Designing a minibinder against an anti-sigma F factor antagonist

This site on the anti-sigma F factor antagonist from Sporomusaceae mixes oily leucines and valines with small polar residues and charges of both signs. A binder must cover the nonpolar surface without stripping water from charged groups that then find no partner.

Target sequence: MKISTHVRKEYLVIRAEGEFDVHAADEFKQTVDNALETCGARNLALSFKGVTFIDSSGVGAILSRYKRVQQLGGEVVVMNLQPQVARVLELSGLFRLLKVYQSEKQAFEGA

Starting design, a helical minibinder of 87 residues: GESEEEEEERRRRRRENQEKYLRLAEELYELLERKVKKFVSEEEILDVRMGIFALSKEEIKILIKEVENLSKKDLRKLIKKLRKKIQ

Folding the sequences together gives this model.
């Protein structure tokens, strides 16, 4: 899985491409932790346009970062979900915790 | 390595296997939620949903067969186990 980061408004934006499985989970968590400490943002935005697959390892990685961001008083949003990835996140219960947007424009320009 | 045709076939099988898993997980969730909704909180129900997703397909199949016969005490133990998986 390829991961890039940037800051927009008060969000650390994570853009990911590929398969979010057991092989990607630790890299994702480490990348998010390092970037949050560097950038000073409290909120996390997950832009998953290029994510083609996610399993329980990927779901767990998102949940663990959600709990960390919640402890900082921030929120986690997800955007650009492909249909099957959205289905996994919905059925796992994560949509009860995350705000869901179709695009970065909707998330950041609709406020 | 893998040809484009072989790679697409691998991805198709993986998605099909995931769909079978999701249907079983949803079946277990609906059964368990009906049994426990009167004595657990909304937070506990959410944790149950997430915890089921951490189970193996085989564990889900076993629980689907067993949940109907569990006592209230055993249901609470199961809920605690599921919540622990997502900590």
């Amino acid at each position: 899985m390829k991961i890039s980061t940037h800051v927009r408004k008060e969000y650390l934006v994570i853009r990911a491409e590929g398969e979010f499985d057991v092989h990607a989970a630790d890299e994702f968590k480490q990348t998010v932790d390092n970037a949050l400490e560097t950038c000073g943002a409290r909120n996390l935005a997950l832009s998953f346009k290029g994510v083609t697959f996610i399993d329980s390892s990927g779901v767990g990685a998102i949940l663990s970062r959600y709990k960390r961001v919640q402890q900082l008083g921030g929120e986690v949003v997800v955007m650009n979900l492909q249909p099957q990835v959205a289905r996994v996140l919905e059925l796992s219960g994560l949509f009860r915790l995350l705000k869901v947007y179709q695009s970065e424009k909707q998330a950041f320009e609709g406020a | 390595g893998e040809s484009e045709e072989e790679e697409e076939e691998r991805r198709r099988r993986r998605r099909e296997n995931q769909e079978k898993y999701l249907r079983l997980a949803e079946e277990l969730y609906e059964l368990l939620e009906r049994k426990v909704k009167k004595f657990v909180s909304e937070e506990e129900i959410l944790d149950v949903r997430m915890g089921i997703f951490a189970l193996s397909k085989e564990e889900i199949k076993i629980l689907i067969k067993e949940v109907e016969n569990l006592s209230k005490k055993d249901l609470r133990k199961l809920i605690k186990k599921l919540r622990k998986k997502i900590q």

All structures and binding changes here are computed, not measured. Each design mutates the template, the best design so far. Residues belong to the binder unless marked as the target's.

1. What does R14Q/Q18E/L46D do to the starting design? Prediction: It is expected to be a much weaker binder, with no reliable placement. In the template, Arg14 forms salt bridges with target Glu19 and Asp21, Gln18 hydrogen-bonds to the backbone of target Ile54, and Leu46 lies against target Leu97. Lost charge pairing and a carboxylate beside leucine could both hurt.

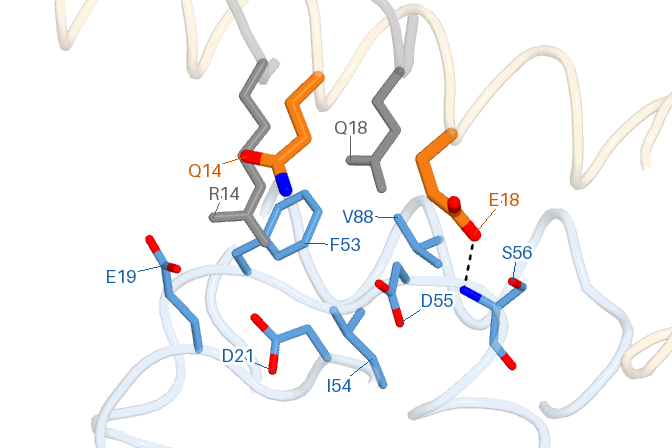
Q18E and R14Q near target Glu19, Asp21, Phe53 and Ile54, with old side chains gray, new ones orange and target residues blue. In every panel, a dashed line is a polar contact in that particular model; a bond that most other predictions lack is treated as absent in the text.

2. How does R14A/I86A/Q87A fare? Prediction: A much weaker binder is expected, and its position is uncertain. Alanine cannot reproduce Arg14's salt bridges, a plausible cause, although the mutations also trim the binder's tail beside target Lys67.

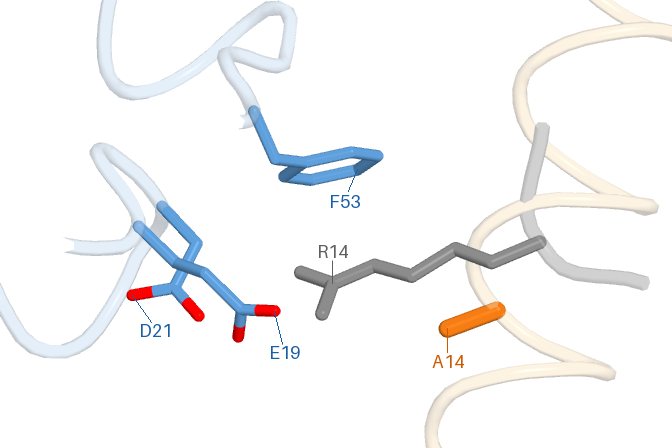
R14A beside target Glu19, Asp21 and Phe53.

3. What follows from Y21F/M50L? Prediction: This design is expected to be a stronger binder and becomes the template. On helix 2, Leu50 keeps methionine's contact with target Leu63 and trades target Leu97 for Leu94. A branched, less flexible side chain may suit this leucine patch. Position 21 has no lasting contact before or after, but its contribution cannot be excluded.

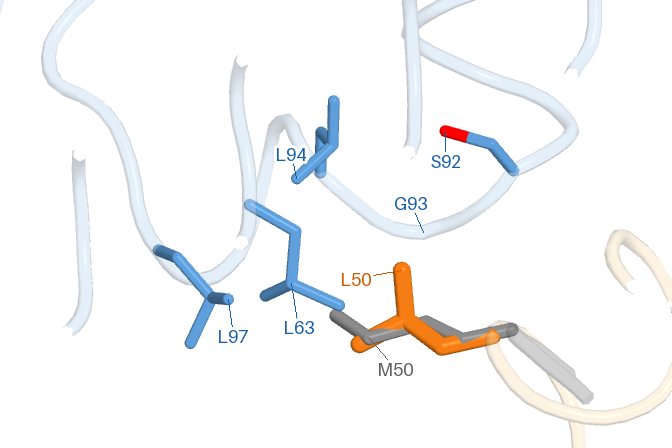
M50L among target Leu63, Leu94 and Leu97.

4. What about R14K/Q18N/E42K? Prediction: The expected result is a stronger binder, and all three mutations carry forward. On helix 1, Lys14 pairs with target Glu19 and Asp21, where the template's arginine reaches only the glutamate. The shorter Asn18 keeps the backbone hydrogen bond to target Ile54, gives up target Gln84 and meets target Asp55. Both may fit these loops better, while Lys42 finds no steady partner.

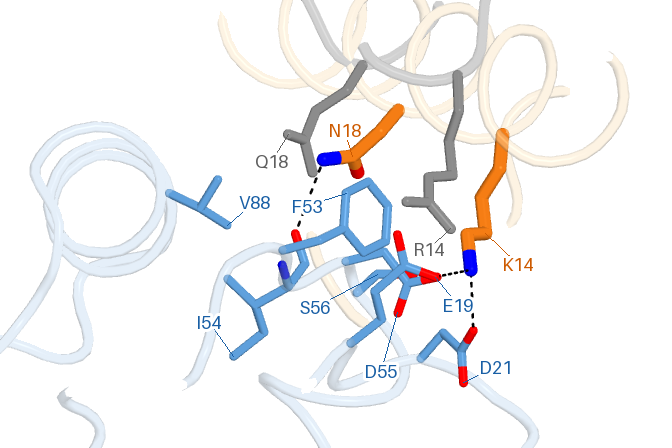
Q18N and R14K facing target Glu19, Asp21, Ile54 and Asp55.

5. How does R49S/F53M compare? Prediction: It is expected to be a weaker binder. Ser49 replaces arginine's hydrogen bond to the backbone of target Leu91 with one to target Arg96. Met53 retains target Ser56, Val59 and Ser92 but loses the ring's contact with target Leu91. A looser hold around that leucine may be responsible.

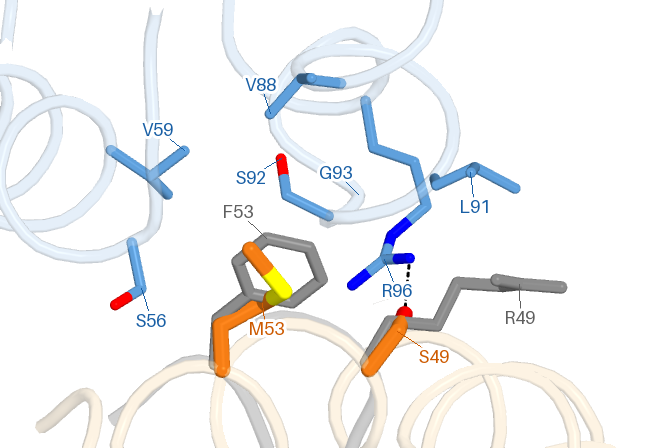
F53M and R49S near target Val59, Leu91 and Arg96.

6. What happens with K14Q/L46M/F53L? Prediction: A weaker binder is expected. Neutral Gln14 loses the salt bridges, Leu53 keeps only target Val59, and the binder shifts, taking residue 46 from target Arg96 to Tyr66 and Lys67. Any of these could contribute.

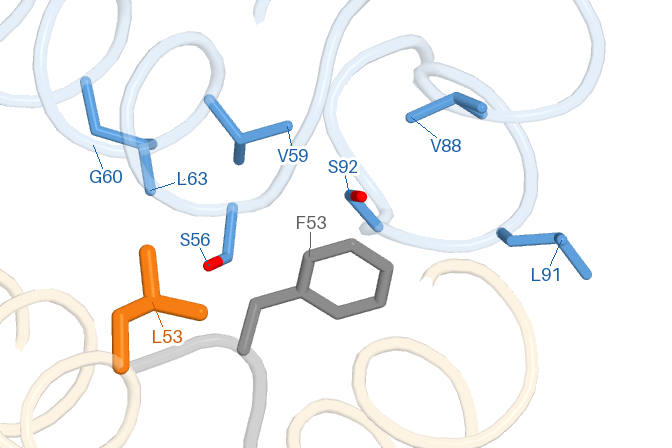
F53L near target Ser56, Val59 and Leu91.

7. Where does R15N/R49D/L50S lead? Prediction: This is expected to be a much weaker binder, with no dependable bound structure. The template's Leu50 nestles against target Leu94 and Leu97, which serine would cover poorly. Asp49 cannot donate arginine's hydrogen bond, and Asn15 shortens a side chain that rests on target Phe53.

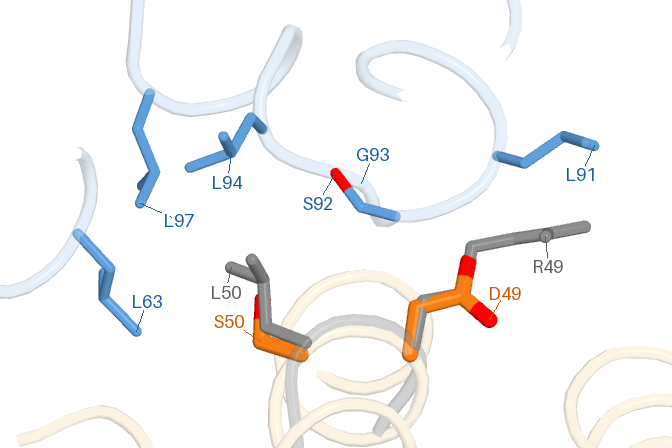
L50S and R49D laid onto the template's pose, near target Leu91, Leu94 and Leu97.

8. What is the effect of F21L/E43F/K85F? Prediction: Expect a much weaker binder, one that cannot be placed with confidence. In the template, Phe21 meets target Ser56, Glu43 grazes target Arg96, and the Lys85 backbone hydrogen-bonds to target Lys67. These modest contacts do not explain so large a loss.

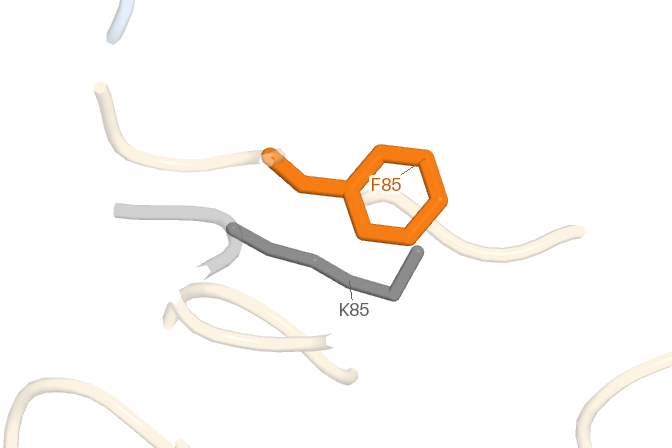
K85F, with no target residue close enough to be drawn.

9. How does R11M/E19G/F53M perform? Prediction: The design is expected to be a weaker binder. Gly19 gives up a salt bridge to target Arg87 and may destabilize helix 1, while Met53 loses target Val59 and Leu91. Closer contact between Met11 and target Glu19 apparently does not compensate.

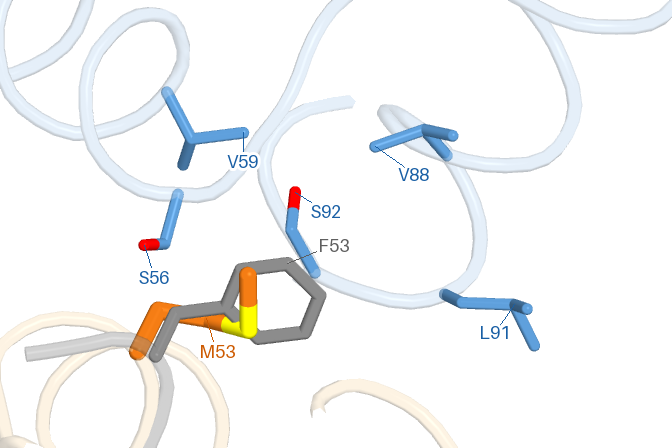
F53M beside target Ser56, Val59, Leu91 and Ser92.

10. What does L46A/R49S do? Prediction: Binding is expected to stay about the same, so the template stands. Ala46 still touches target Arg96. Ser49 loses the hydrogen bond to target Leu91 but meets target Ser92, and a new salt bridge from Arg15 to target Glu19 may offset the loss.

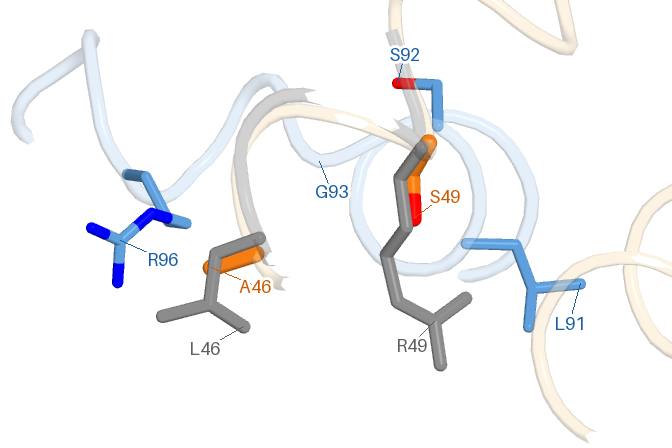
R49S and L46A near target Leu91, Ser92 and Arg96.

11. What comes of R15K/E43K/K85L? Prediction: A comparable binder is expected, and the template stays. Lys15 eases away from target Phe53, Lys43 loses a glancing contact with target Arg96, and residue 85 loses its backbone hydrogen bond to target Lys67. These contacts appear to matter little here.

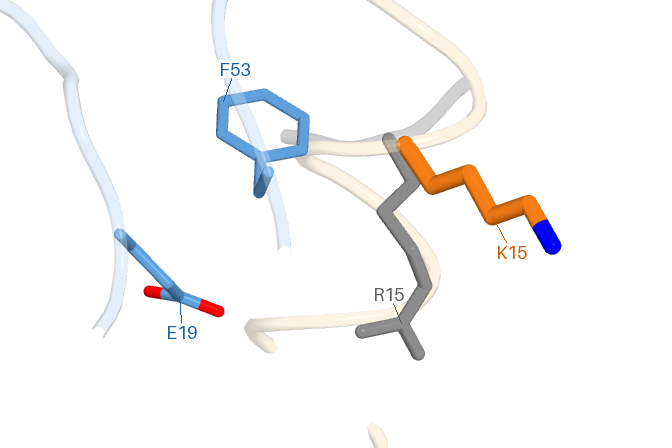
R15K beside target Glu19 and Phe53.

12. How does L22I/E26Q/K85L turn out? Prediction: It is expected to be neither a stronger nor a weaker binder, and is not kept. Leu22 sits against target Val88 and Leu91, whereas Ile22 only brushes them. Position 26 remains marginal and Leu85 has no steady contact. The lighter packing seems tolerable.

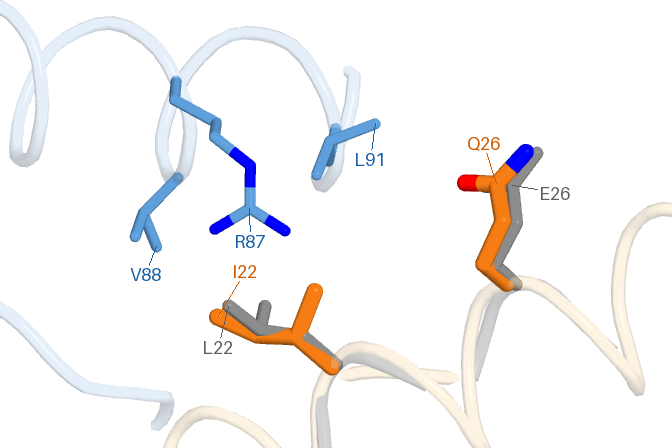
L22I and E26Q near target Arg87, Val88 and Leu91.

13. What happens with L22F/E26D/F53M? Prediction: A stronger binder is expected, and it becomes the template. Phe22 keeps target Val88 and Leu91 and extends to target Asp55, Ser56, Val59 and Ser92, ground largely held before by the binder's Phe53. Met53 lies against target Ser56, Val59 and Gly60, while Asp26 stays peripheral. The binder shifts, bringing Leu46 to target Tyr66 and Lys67, and Glu30 to target Arg96. Since F53M also appears in designs 5 and 9, methionine may be useful mainly in making room for the new ring.

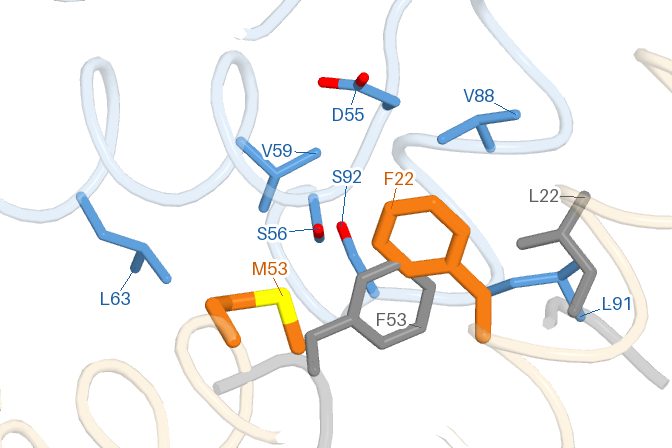
L22F and F53M among target Ser56, Val59, Val88 and Leu91.

14. What does R49S/S56T/D74E do to this template? Prediction: It is expected to give a weaker binder. Arg49 now lies along target Leu63 and Gly93 and hydrogen-bonds to the backbone of target Ser92. Serine hardly reaches that leucine, and Glu30's salt bridge disappears. Positions 56 and 74 lack steady contacts, making R49S the likely cause.

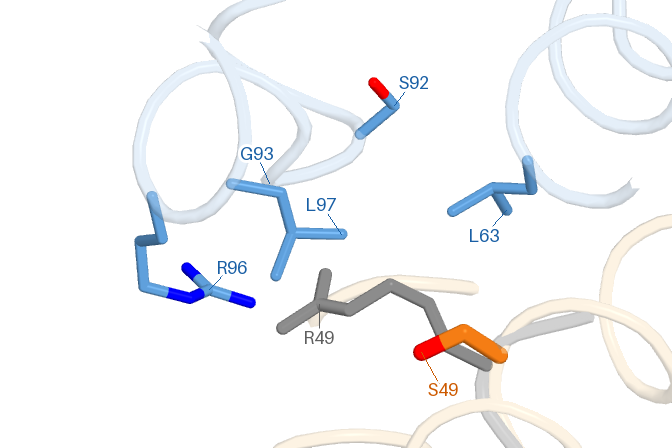
R49S near target Leu63, Ser92 and Gly93.

15. And E8S/E33M/R49S? Prediction: Again a weaker binder is expected. The same contacts vanish, while positions 8 and 33 stay off the interface. The repeat with different companions suggests that Arg49 matters in this pose, though design 10 tolerates its loss in the earlier one.

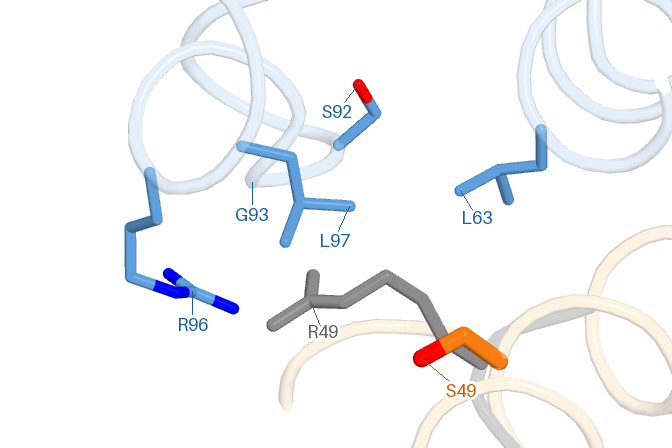
R49S with target Leu63, Ser92 and Arg96.

16. How does E30N/R34D/L75A compare? Prediction: An equally strong binder, roughly, is expected, and the template remains. Asn30 loses the salt bridge to target Arg96, while positions 34 and 75 have no steady partners. That bridge appears dispensable, although a new hydrogen bond from Lys42 to target Tyr66 may compensate.

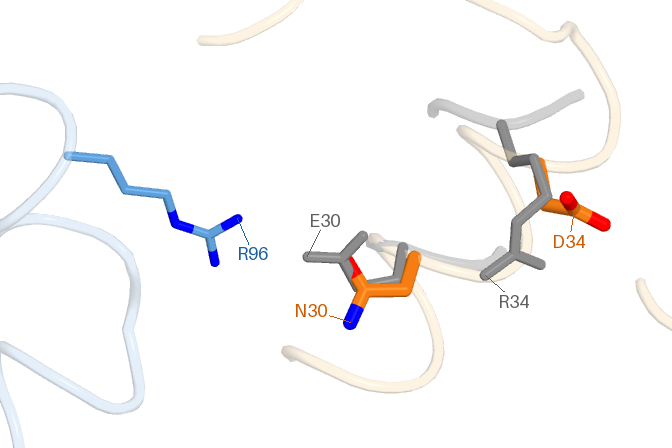
E30N and R34D with target Arg96.

17. What results from G1P/R13Q/L46A? Prediction: This design is expected to be a much weaker binder. Ala46 leaves target Tyr66 and Lys67 for target Arg96 as the binder shifts, and Asp47 loses its salt bridge to target Lys67. Positions 1 and 13 make no lasting contact, so leucine's bulk probably supports the newer pose, a role it lacks in the template for design 10.

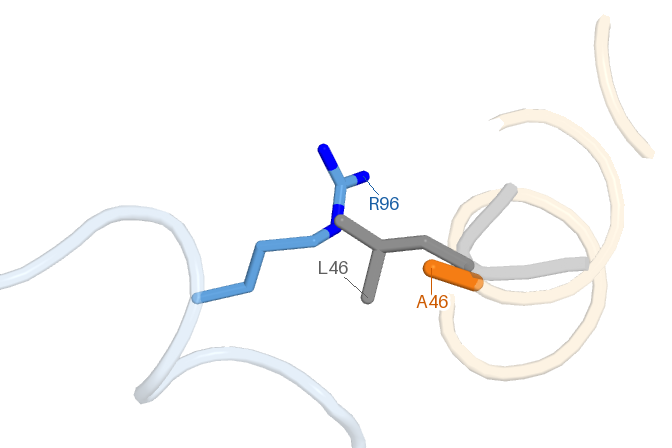
L46A near target Arg96, with the old binder laid onto the new pose.

The best overall is design 13, which is expected to be a much stronger binder than the start. It carries R14K/Q18N/Y21F/L22F/E26D/E42K/M50L/F53M, and its interface is modelled with confidence.

Final sequence: GESEEEEEERRRRKRENNEKFFRLADELYELLERKVKKFVSKEEILDVRLGIMALSKEEIKILIKEVENLSKKDLRKLIKKLRKKIQ

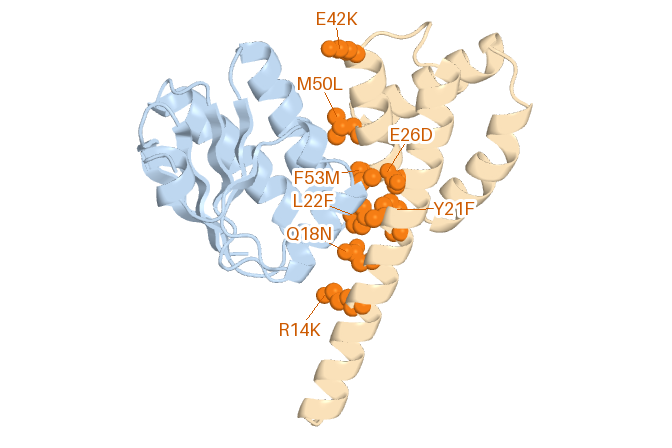
The final complex, with the target pale blue, the binder pale orange and side chains that differ from the start as orange spheres.

What does this target want? The predictions favor a nonpolar center: an aromatic ring at position 22 over target Val59, Val88 and Leu91, paired with a flexible methionine at 53, and leucine at 50 against target Leu63. In this arrangement they also favor leucine at 46 against target Tyr66 and Lys67, and arginine at 49 to reach the backbone of target Ser92.

Around that center, they favor a positive charge at 14 facing target Glu19, a short amide at 18 for the backbone of target Ile54, and glutamate at 19 facing target Arg87. Designs that neutralize 14, put glycine at 19 or bring small polar or acidic side chains into 46 and 50 are predicted to bind more weakly, as are those that shorten 46 or 49 in the final pose. Because every design combines mutations, each of these preferences is an inference.